# Editing a minibinder against LptA, side chain by side chain

A leucine on one strand of the target lay beneath both helices of the starting binder, a hydrophobic spot beside a charged glutamate. The target was the lipopolysaccharide export system protein LptA from Paracoccaceae, and the binder was a 64-residue minibinder. Every structure and binding outcome here was predicted by computation, not measured.

Target sequence: MTRLGLLPLILWLALGQAALAQSSGFGNAQDVKQPVEVTADQLQVDQRTGLAVFTGNVLIGQGGMRLSADKVTVTYAQGSAQRISALKAEGNVTLSSGSDAAEARTADYNVERGTVILTGDVLLTQGANVLAGQTVTVDLATGTAQAQGRVRSVLQPESQ

Starting binder: QRNLGDAAIVRVNVDPDDRGSDEYLEALIEGAQEAVRLNGGKPLTEDEARRRIKRIVDFWRAQQ

Modelled complex:
């Protein structure tokens, strides 16, 4: 009876694939459910709006996702002053998850939906792809990056 | 605004598995300049493209 050789091989392949998938980029459904952590030089409450405003070397983490900016304003969920529903990041915005990353002037992160709208001179890298646009939406759960408007593309005929 | 286009995408000719290499970084810098040029806005200088791409790449490398 010689059944044992197949089980170890199947297990090994499954473990290897799962490990590689955890670090691939945007598109992590577990990350969008993790707590949002904020680090900054300064925190103040805007008295006109009651919103929390973080300034100076602001770093946001949520699971494997990282966002940095000069200023981040927190918006609370309707009906809950304690639950964050959105973040607005302004100034030198950089977003990353795994090996995917972007830079923009501003970002609007809907924490409840898991979507980031990047606005202003957007530059986004995803593997070998470089995307430039004025407005780009990133779905942090699925990993889709979608530019608004008409998209132009040029394929290089000089392959190696 | 400008009428050349609202976004552009450029695929650079590199192996994505070499994302840690200097060749990958240089390819992304060239890709950024081309993508912005195709998009029609304010062109990126080589120094500006290098700064922006390096910031992006250094940021995700710091998360490893």
């Amino acid at each position: 009876m010689t059944r044992l050789g197949l089980l170890p091989l199947i297990l090994w392949l499954a473990l290897g694939q799962a490990a590689l998938a955890q670090s691939s980029g945007f598109g992590n459904a577990q990350d969008v459910k993790q707590p949002v952590e904020v680090t900054a030089d300064q925190l103040q409450v805007d008295q006109r709006t009651g919103l929390a405003v973080f300034t100076g070397n602001v770093l946001i983490g949520q699971g494997g996702m990282r966002l940095s900016a000069d200023k981040v304003t927190v918006t609370y969920a309707q009906g809950s002053a304690q639950r964050i529903s959105a973040l607005k990041a302004e100034g030198n915005v950089t977003l990353s998850s795994g090996s995917d990353a972007a830079e923009a002037r501003t970002a609007d992160y809907n924490v409840e939906r898991g979507t980031v709208i990047l606005t202003g001179d957007v530059l986004l890298t995803q593997g070998a792809n470089v995307l430039a646009g004025q407005t780009v939406t990133v779905d942090l759960a699925t990993g889709t990056a979608q530019a608004q408007g008409r998209v132009r593309s040029v394929l290089q005929p000089e392959s190696q | 605004q400008r009428n050349l286009g609202d976004a552009a995408i450029v695929r650079v000719n590199v192996d994505p598995d070499d994302r840690g290499s200097d060749e990958y970084l240089e390819a992304l810098i060239e890709g950024a300049q081309e993508a912005v040029r195709l998009n029609g806005g304010k062109p990126l200088t080589e120094d500006e493209a290098r700064r922006r791409i390096k910031r992006i790449v250094d940021f995700w490398r710091a998360q490893q």

At the start, the binder's strand paired with the target's backbone at Val130, Ala132, Arg150 and Arg152. Its second helix ran from target Leu123 and Glu103 toward Arg66. Each round edited the parent sequence, meaning the best design so far.

## Round 1: Leu4Phe and Phe59Trp

According to the structural model, Leu4Phe with Phe59Trp decreased binding. On the second helix, Phe59 had nestled among target Leu59, Arg66 to Ser68 and Thr94 to Ser96. Tryptophan kept only Arg66, to which binder Gln63 lost its hydrogen bond. Loop residue 4, previously without steady contact, grazed target Arg150 and Arg152. The larger ring at 59 may have fitted poorly, though neither edit was tested alone.

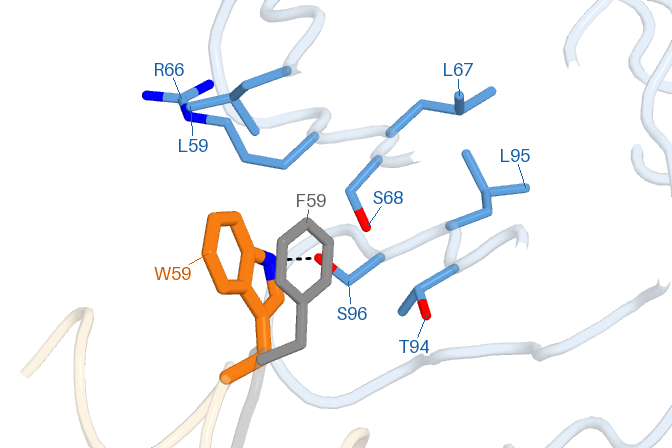
Phe59Trp, with the old side chain gray, the new one orange and target residues, including Leu59, Arg66 and Thr94, blue. Dashes in these pictures mark polar contacts in a single prediction; some don't hold up in repeat predictions, and the text doesn't count them.

## Round 2: Trp60Thr

Trp60Thr probably left the binder holding the target more tightly, as modeled. Both residues rested against target Ser99 from the second helix, so the contacts did not explain the gain. A small hydroxyl-bearing side chain may have suited that polar loop better than a bulky indole. The edit was carried forward.

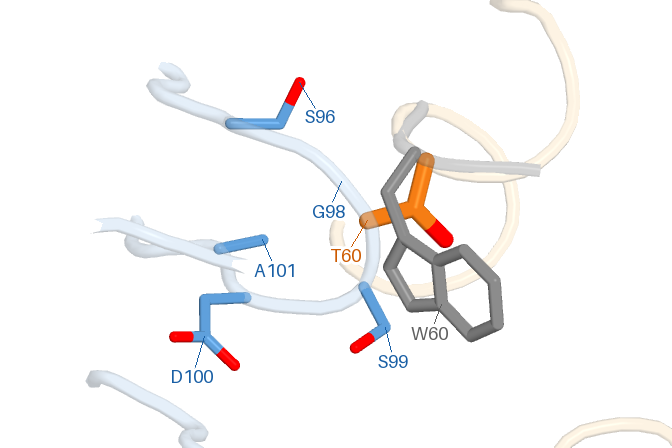
Trp60Thr beside target Ser96, Gly98, Ser99, Asp100 and Ala101.

## Round 3: Gly20Tyr

Gly20Tyr was predicted to give a roughly equal binder. The loop glycine had made no lasting contact, and tyrosine only brushed target Ser99, while binder Pro16 came away from target Gly127. The added ring apparently found little to cover, and it was not kept.

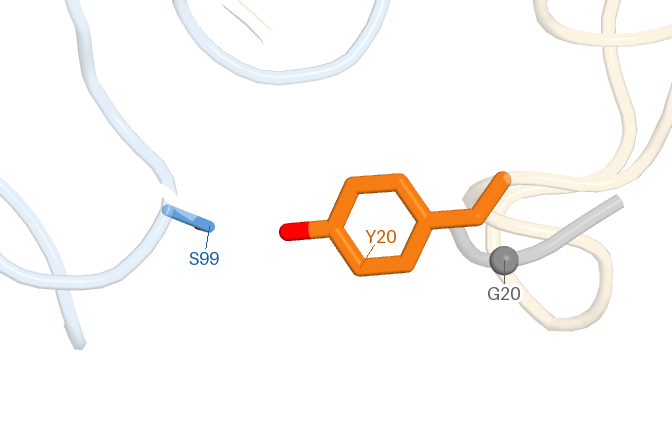
Gly20Tyr near target Ser99.

## Round 4: Gln63Arg

Computed binding after Gln63Arg was on par with that of the parent sequence. Near the end of the second helix, glutamine had leaned on target Arg66 and hydrogen-bonded to it, whereas arginine merely skimmed target Leu59. That bond therefore seemed dispensable. Gln63 stayed.

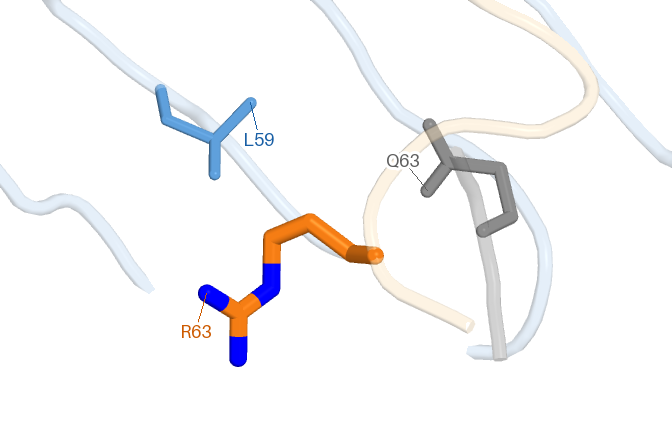
Gln63Arg near target Leu59, with the old binder laid onto the new pose.

## Round 5: Leu28Ala

The modeled complex suggested that Leu28Ala loosened binding. From the first helix, leucine had lightly touched target Thr125, Gly127 and Val130, and alanine reached only Val130. Binder Ile9 also left target Ser153. New hydrogen bonds from binder Arg19 and packing of Thr60 against target Ala101 did not compensate. Leucine may have filled space that held the helix in place.

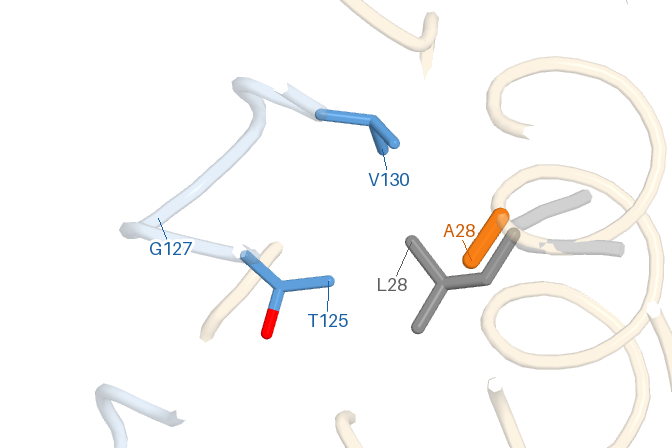
Leu28Ala beside target Thr125, Gly127 and Val130.

## Round 6: Ile9Val

Once Ile9Val was made, the predicted interaction remained much as in the parent sequence. The shorter strand residue traded packing against target Asn129 and Ser153 for Leu131, kept its backbone pairing with Arg152 and added pairing with Val154. Binder Gln63 lost its bond to target Arg66. These changes apparently balanced, and valine was not adopted.

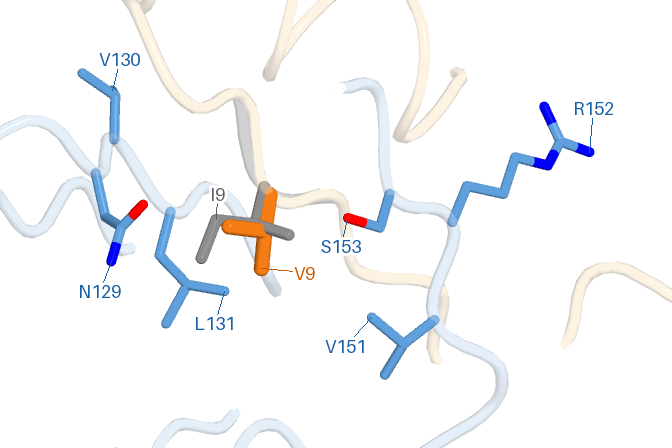
Ile9Val among target Asn129, Leu131, Arg152 and Ser153.

## Round 7: Asn39Asp

According to the structural model, Asn39Asp left binding essentially unaffected. On the first helix, asparagine had grazed target Ala132, Gly133 and Gln134. Aspartate settled against Ala132, while binder Asp6 lost a hydrogen bond to the backbone of target Arg150. The new charge found no salt-bridge partner, and the edit was dropped.

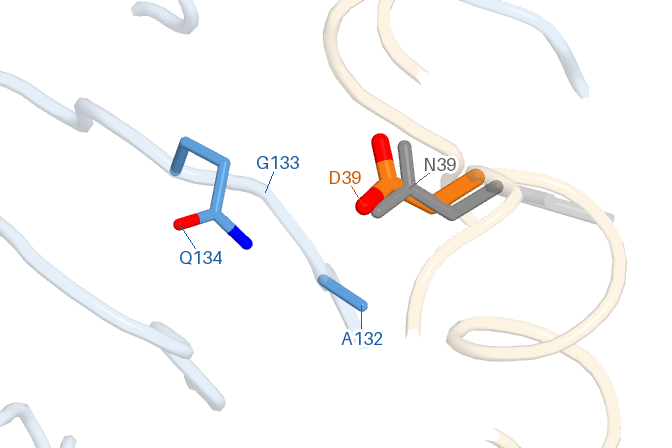
Asn39Asp beside target Ala132, Gly133 and Gln134.

## Round 8: Leu38Gln

Leu38Gln was expected to leave the binder attached about as tightly. Both side chains lay against target Val154 from the first helix, and a hydrogen bond from glutamine to target Arg152 replaced one from leucine's backbone. The position seemed to tolerate polarity without rewarding it, and leucine remained.

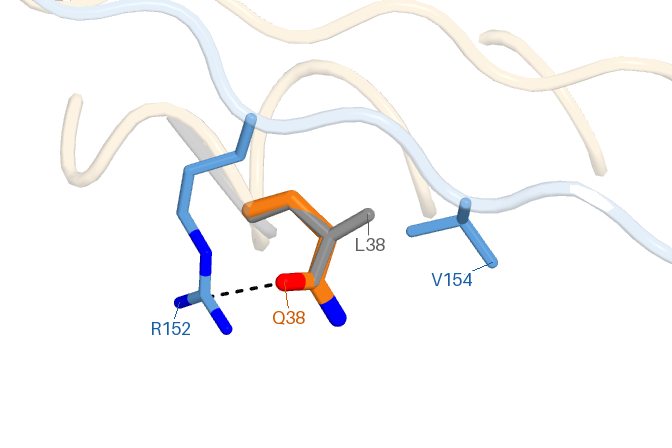
Leu38Gln beside target Arg152 and Val154.

## Round 9: Leu4Met and Leu38Phe

Leu4Met with Leu38Phe yielded a comparable binder in the prediction. Methionine gave up the loop's faint contact with target Arg152. Phenylalanine covered both Arg152 and Val154 but lost the backbone hydrogen bond to Arg152, perhaps an even exchange. Neither edit was kept.

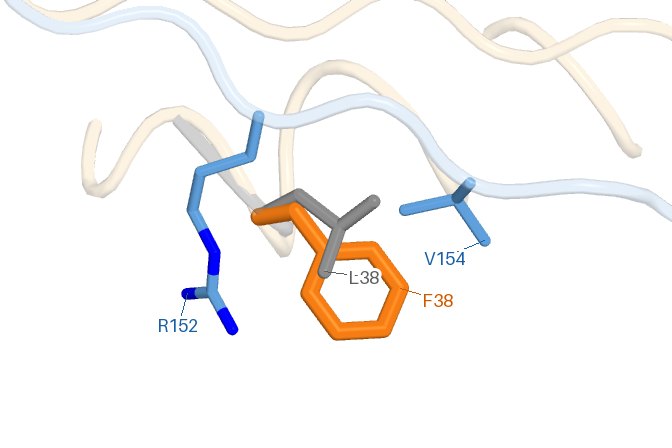
Leu38Phe beside target Arg152 and Val154, with the old binder laid onto the new pose.

## Round 10: Arg19Gln

Modeled binding after Arg19Gln roughly matched that of the parent sequence. The loop arginine had rested on target Ser99, while glutamine only brushed Ser99 and Gly127. Binder Gln63 switched its hydrogen bond from target Arg66 to Ser96. A positive charge seemed unnecessary here, though Arg19 was retained.

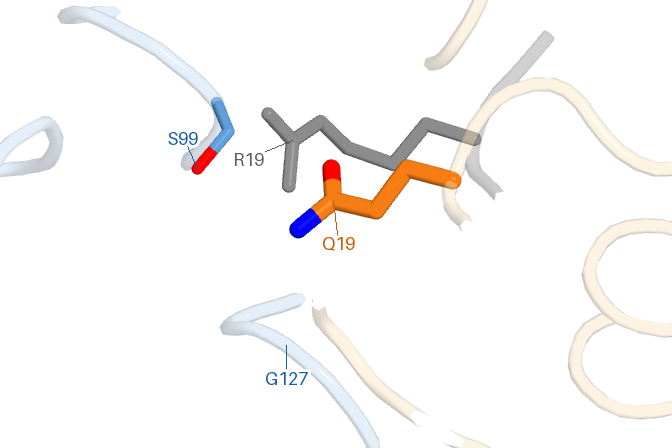
Arg19Gln near target Ser99 and Gly127.

## Round 11: Asp6Tyr and Ala8Ile

The modeled complex indicated that Asp6Tyr with Ala8Ile weakened binding. Just ahead of the strand, Asp6 had paired with the backbone of target Gln134 and Arg150 and lain against Gly149. Tyrosine lost that arrangement, although it still touched and hydrogen-bonded to Arg150. In the strand, Ile8 kept the pairing with target Ala132 and added packing against Arg152. Other contacts shifted both ways. The combined bulk may have disturbed the strand's entry.

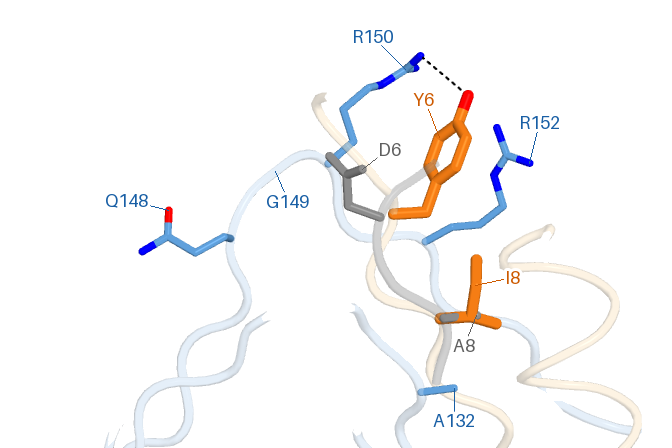
Asp6Tyr and Ala8Ile beside target Ala132, Gly149, Arg150 and Arg152.

## Round 12: Ala32Met

Once Ala32Met was made, the predicted interaction was severely undermined. Like alanine, methionine met target Leu123 from the first helix, but binder Ile53 and Ile56 both lost their hold on that leucine, and Pro16 left target Gly127. The long side chain probably wedged the second helix away from a spot that was already full.

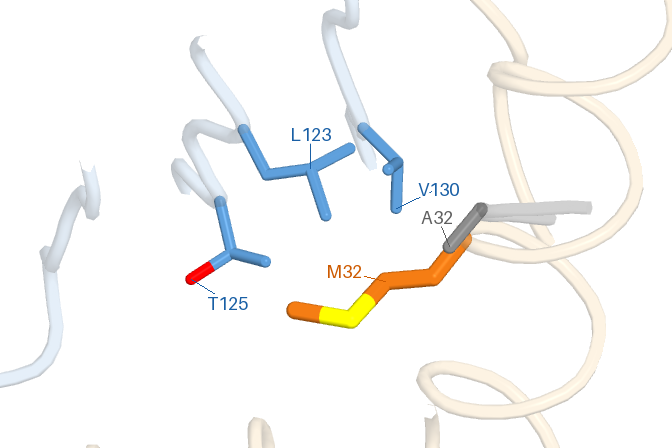
Ala32Met beside target Leu123, Thr125 and Val130.

## Round 13: Leu4Arg

According to the structural model, Leu4Arg made little difference to binding. Leucine had scarcely reached target Arg152, and arginine found no steady partner, though binder Arg19 gained a hydrogen bond to target Ser99. This loop position appeared peripheral, and the parent sequence stood.

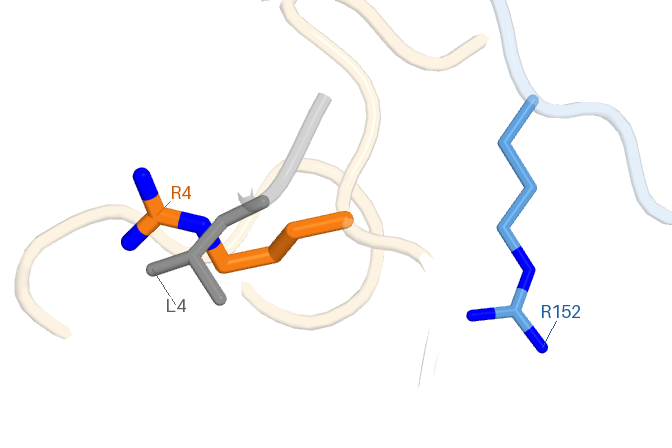
Leu4Arg near target Arg152.

## Round 14: Ile9Leu and Asn39Ala

Ile9Leu with Asn39Ala was predicted to leave the binder gripping more tightly. Isoleucine had lain against target Asn129 and Ser153. Leucine covered Asn129 and Leu131, kept the pairing with Arg152 and added backbone hydrogen bonds to Ser153 and Val154. Ala39 sat against target Ala132, which asparagine had only grazed. The edits may have seated strand and helix more snugly, but their shares could not be separated. Both were carried forward.

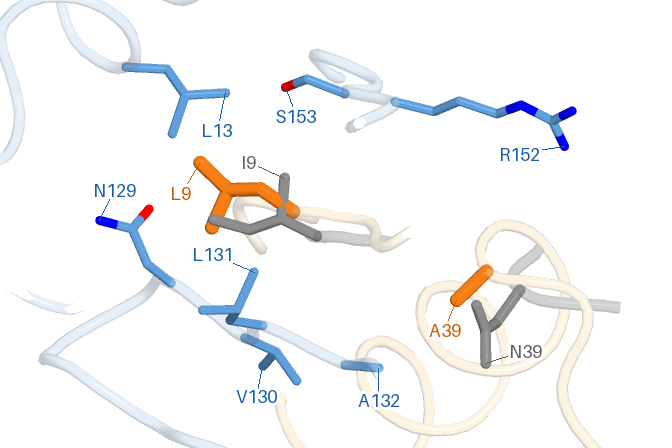
Ile9Leu and Asn39Ala among target Asn129, Leu131, Ala132, Arg152 and Ser153.

## Round 15: Ala7Trp and Phe59His

Computed binding after Ala7Trp and Phe59His was worse than that of the parent sequence. Trp7 preserved the strand pairing, added packing against target Leu131, Ala147, Gly149 and Val151, and hydrogen-bonded to Gly149. His59 gained hydrogen bonds to target Ser68 and Ser96 but lost Leu59 and Leu95. Giving up hydrophobic contact may have outweighed those gains, although either edit could have been responsible.

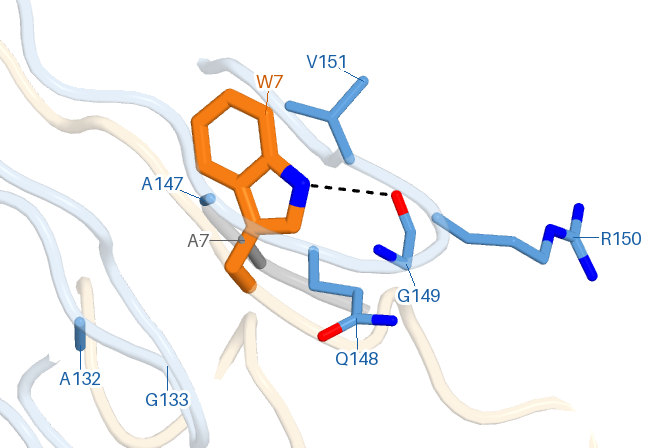
Ala7Trp beside target Ala147, Gly149, Arg150 and Val151.

## Round 16: Ile56Met

The modeled complex suggested that Ile56Met tightened binding. From the second helix, isoleucine had covered target Ala101 to Glu103, Leu123 and Thr125. Methionine kept these and reached Leu124, while binder Asp6 stopped packing against target Arg150. A flexible, unbranched chain may have followed the sheet's surface more closely. The edit was kept.

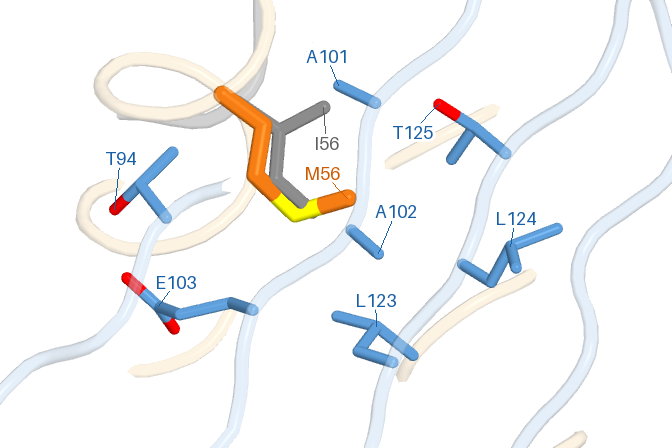
Ile56Met over target Ala101, Glu103, Leu123, Leu124 and Thr125.

## What LptA asks of a binder

The best design combined Ile9Leu, Asn39Ala, Ile56Met and Trp60Thr. It was predicted to bind far better than the start, with a confidently modeled interface.

Final binder: QRNLGDAALVRVNVDPDDRGSDEYLEALIEGAQEAVRLAGGKPLTEDEARRRIKRMVDFTRAQQ

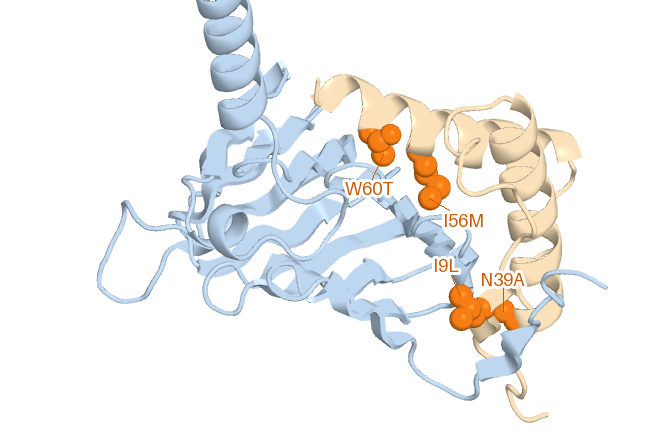
The whole final complex, with the target pale blue, the binder pale orange and the side chains from Ile9Leu, Asn39Ala, Ile56Met and Trp60Thr as orange spheres.

The predictions favored backbone pairing from binder residues 6 to 12, with leucine at 9 and alanine at 39 as a combination. Around target Leu123, they favored a small residue at binder position 32 and a flexible hydrophobic one at 56, with leucine retained at 28. Binder Arg52 and Arg55 formed salt bridges with target Glu103, though neither was varied. Farther along the helix, the preferred design placed phenylalanine at 59 and a small polar residue at 60.

Binder positions 4, 19, 20, 38 and 63 accepted substitutions without predicted gain. The predictions argued most strongly against bulk at 32, and also against trimming 28, enlarging 6 and 8 together, and both edit pairs that replaced Phe59.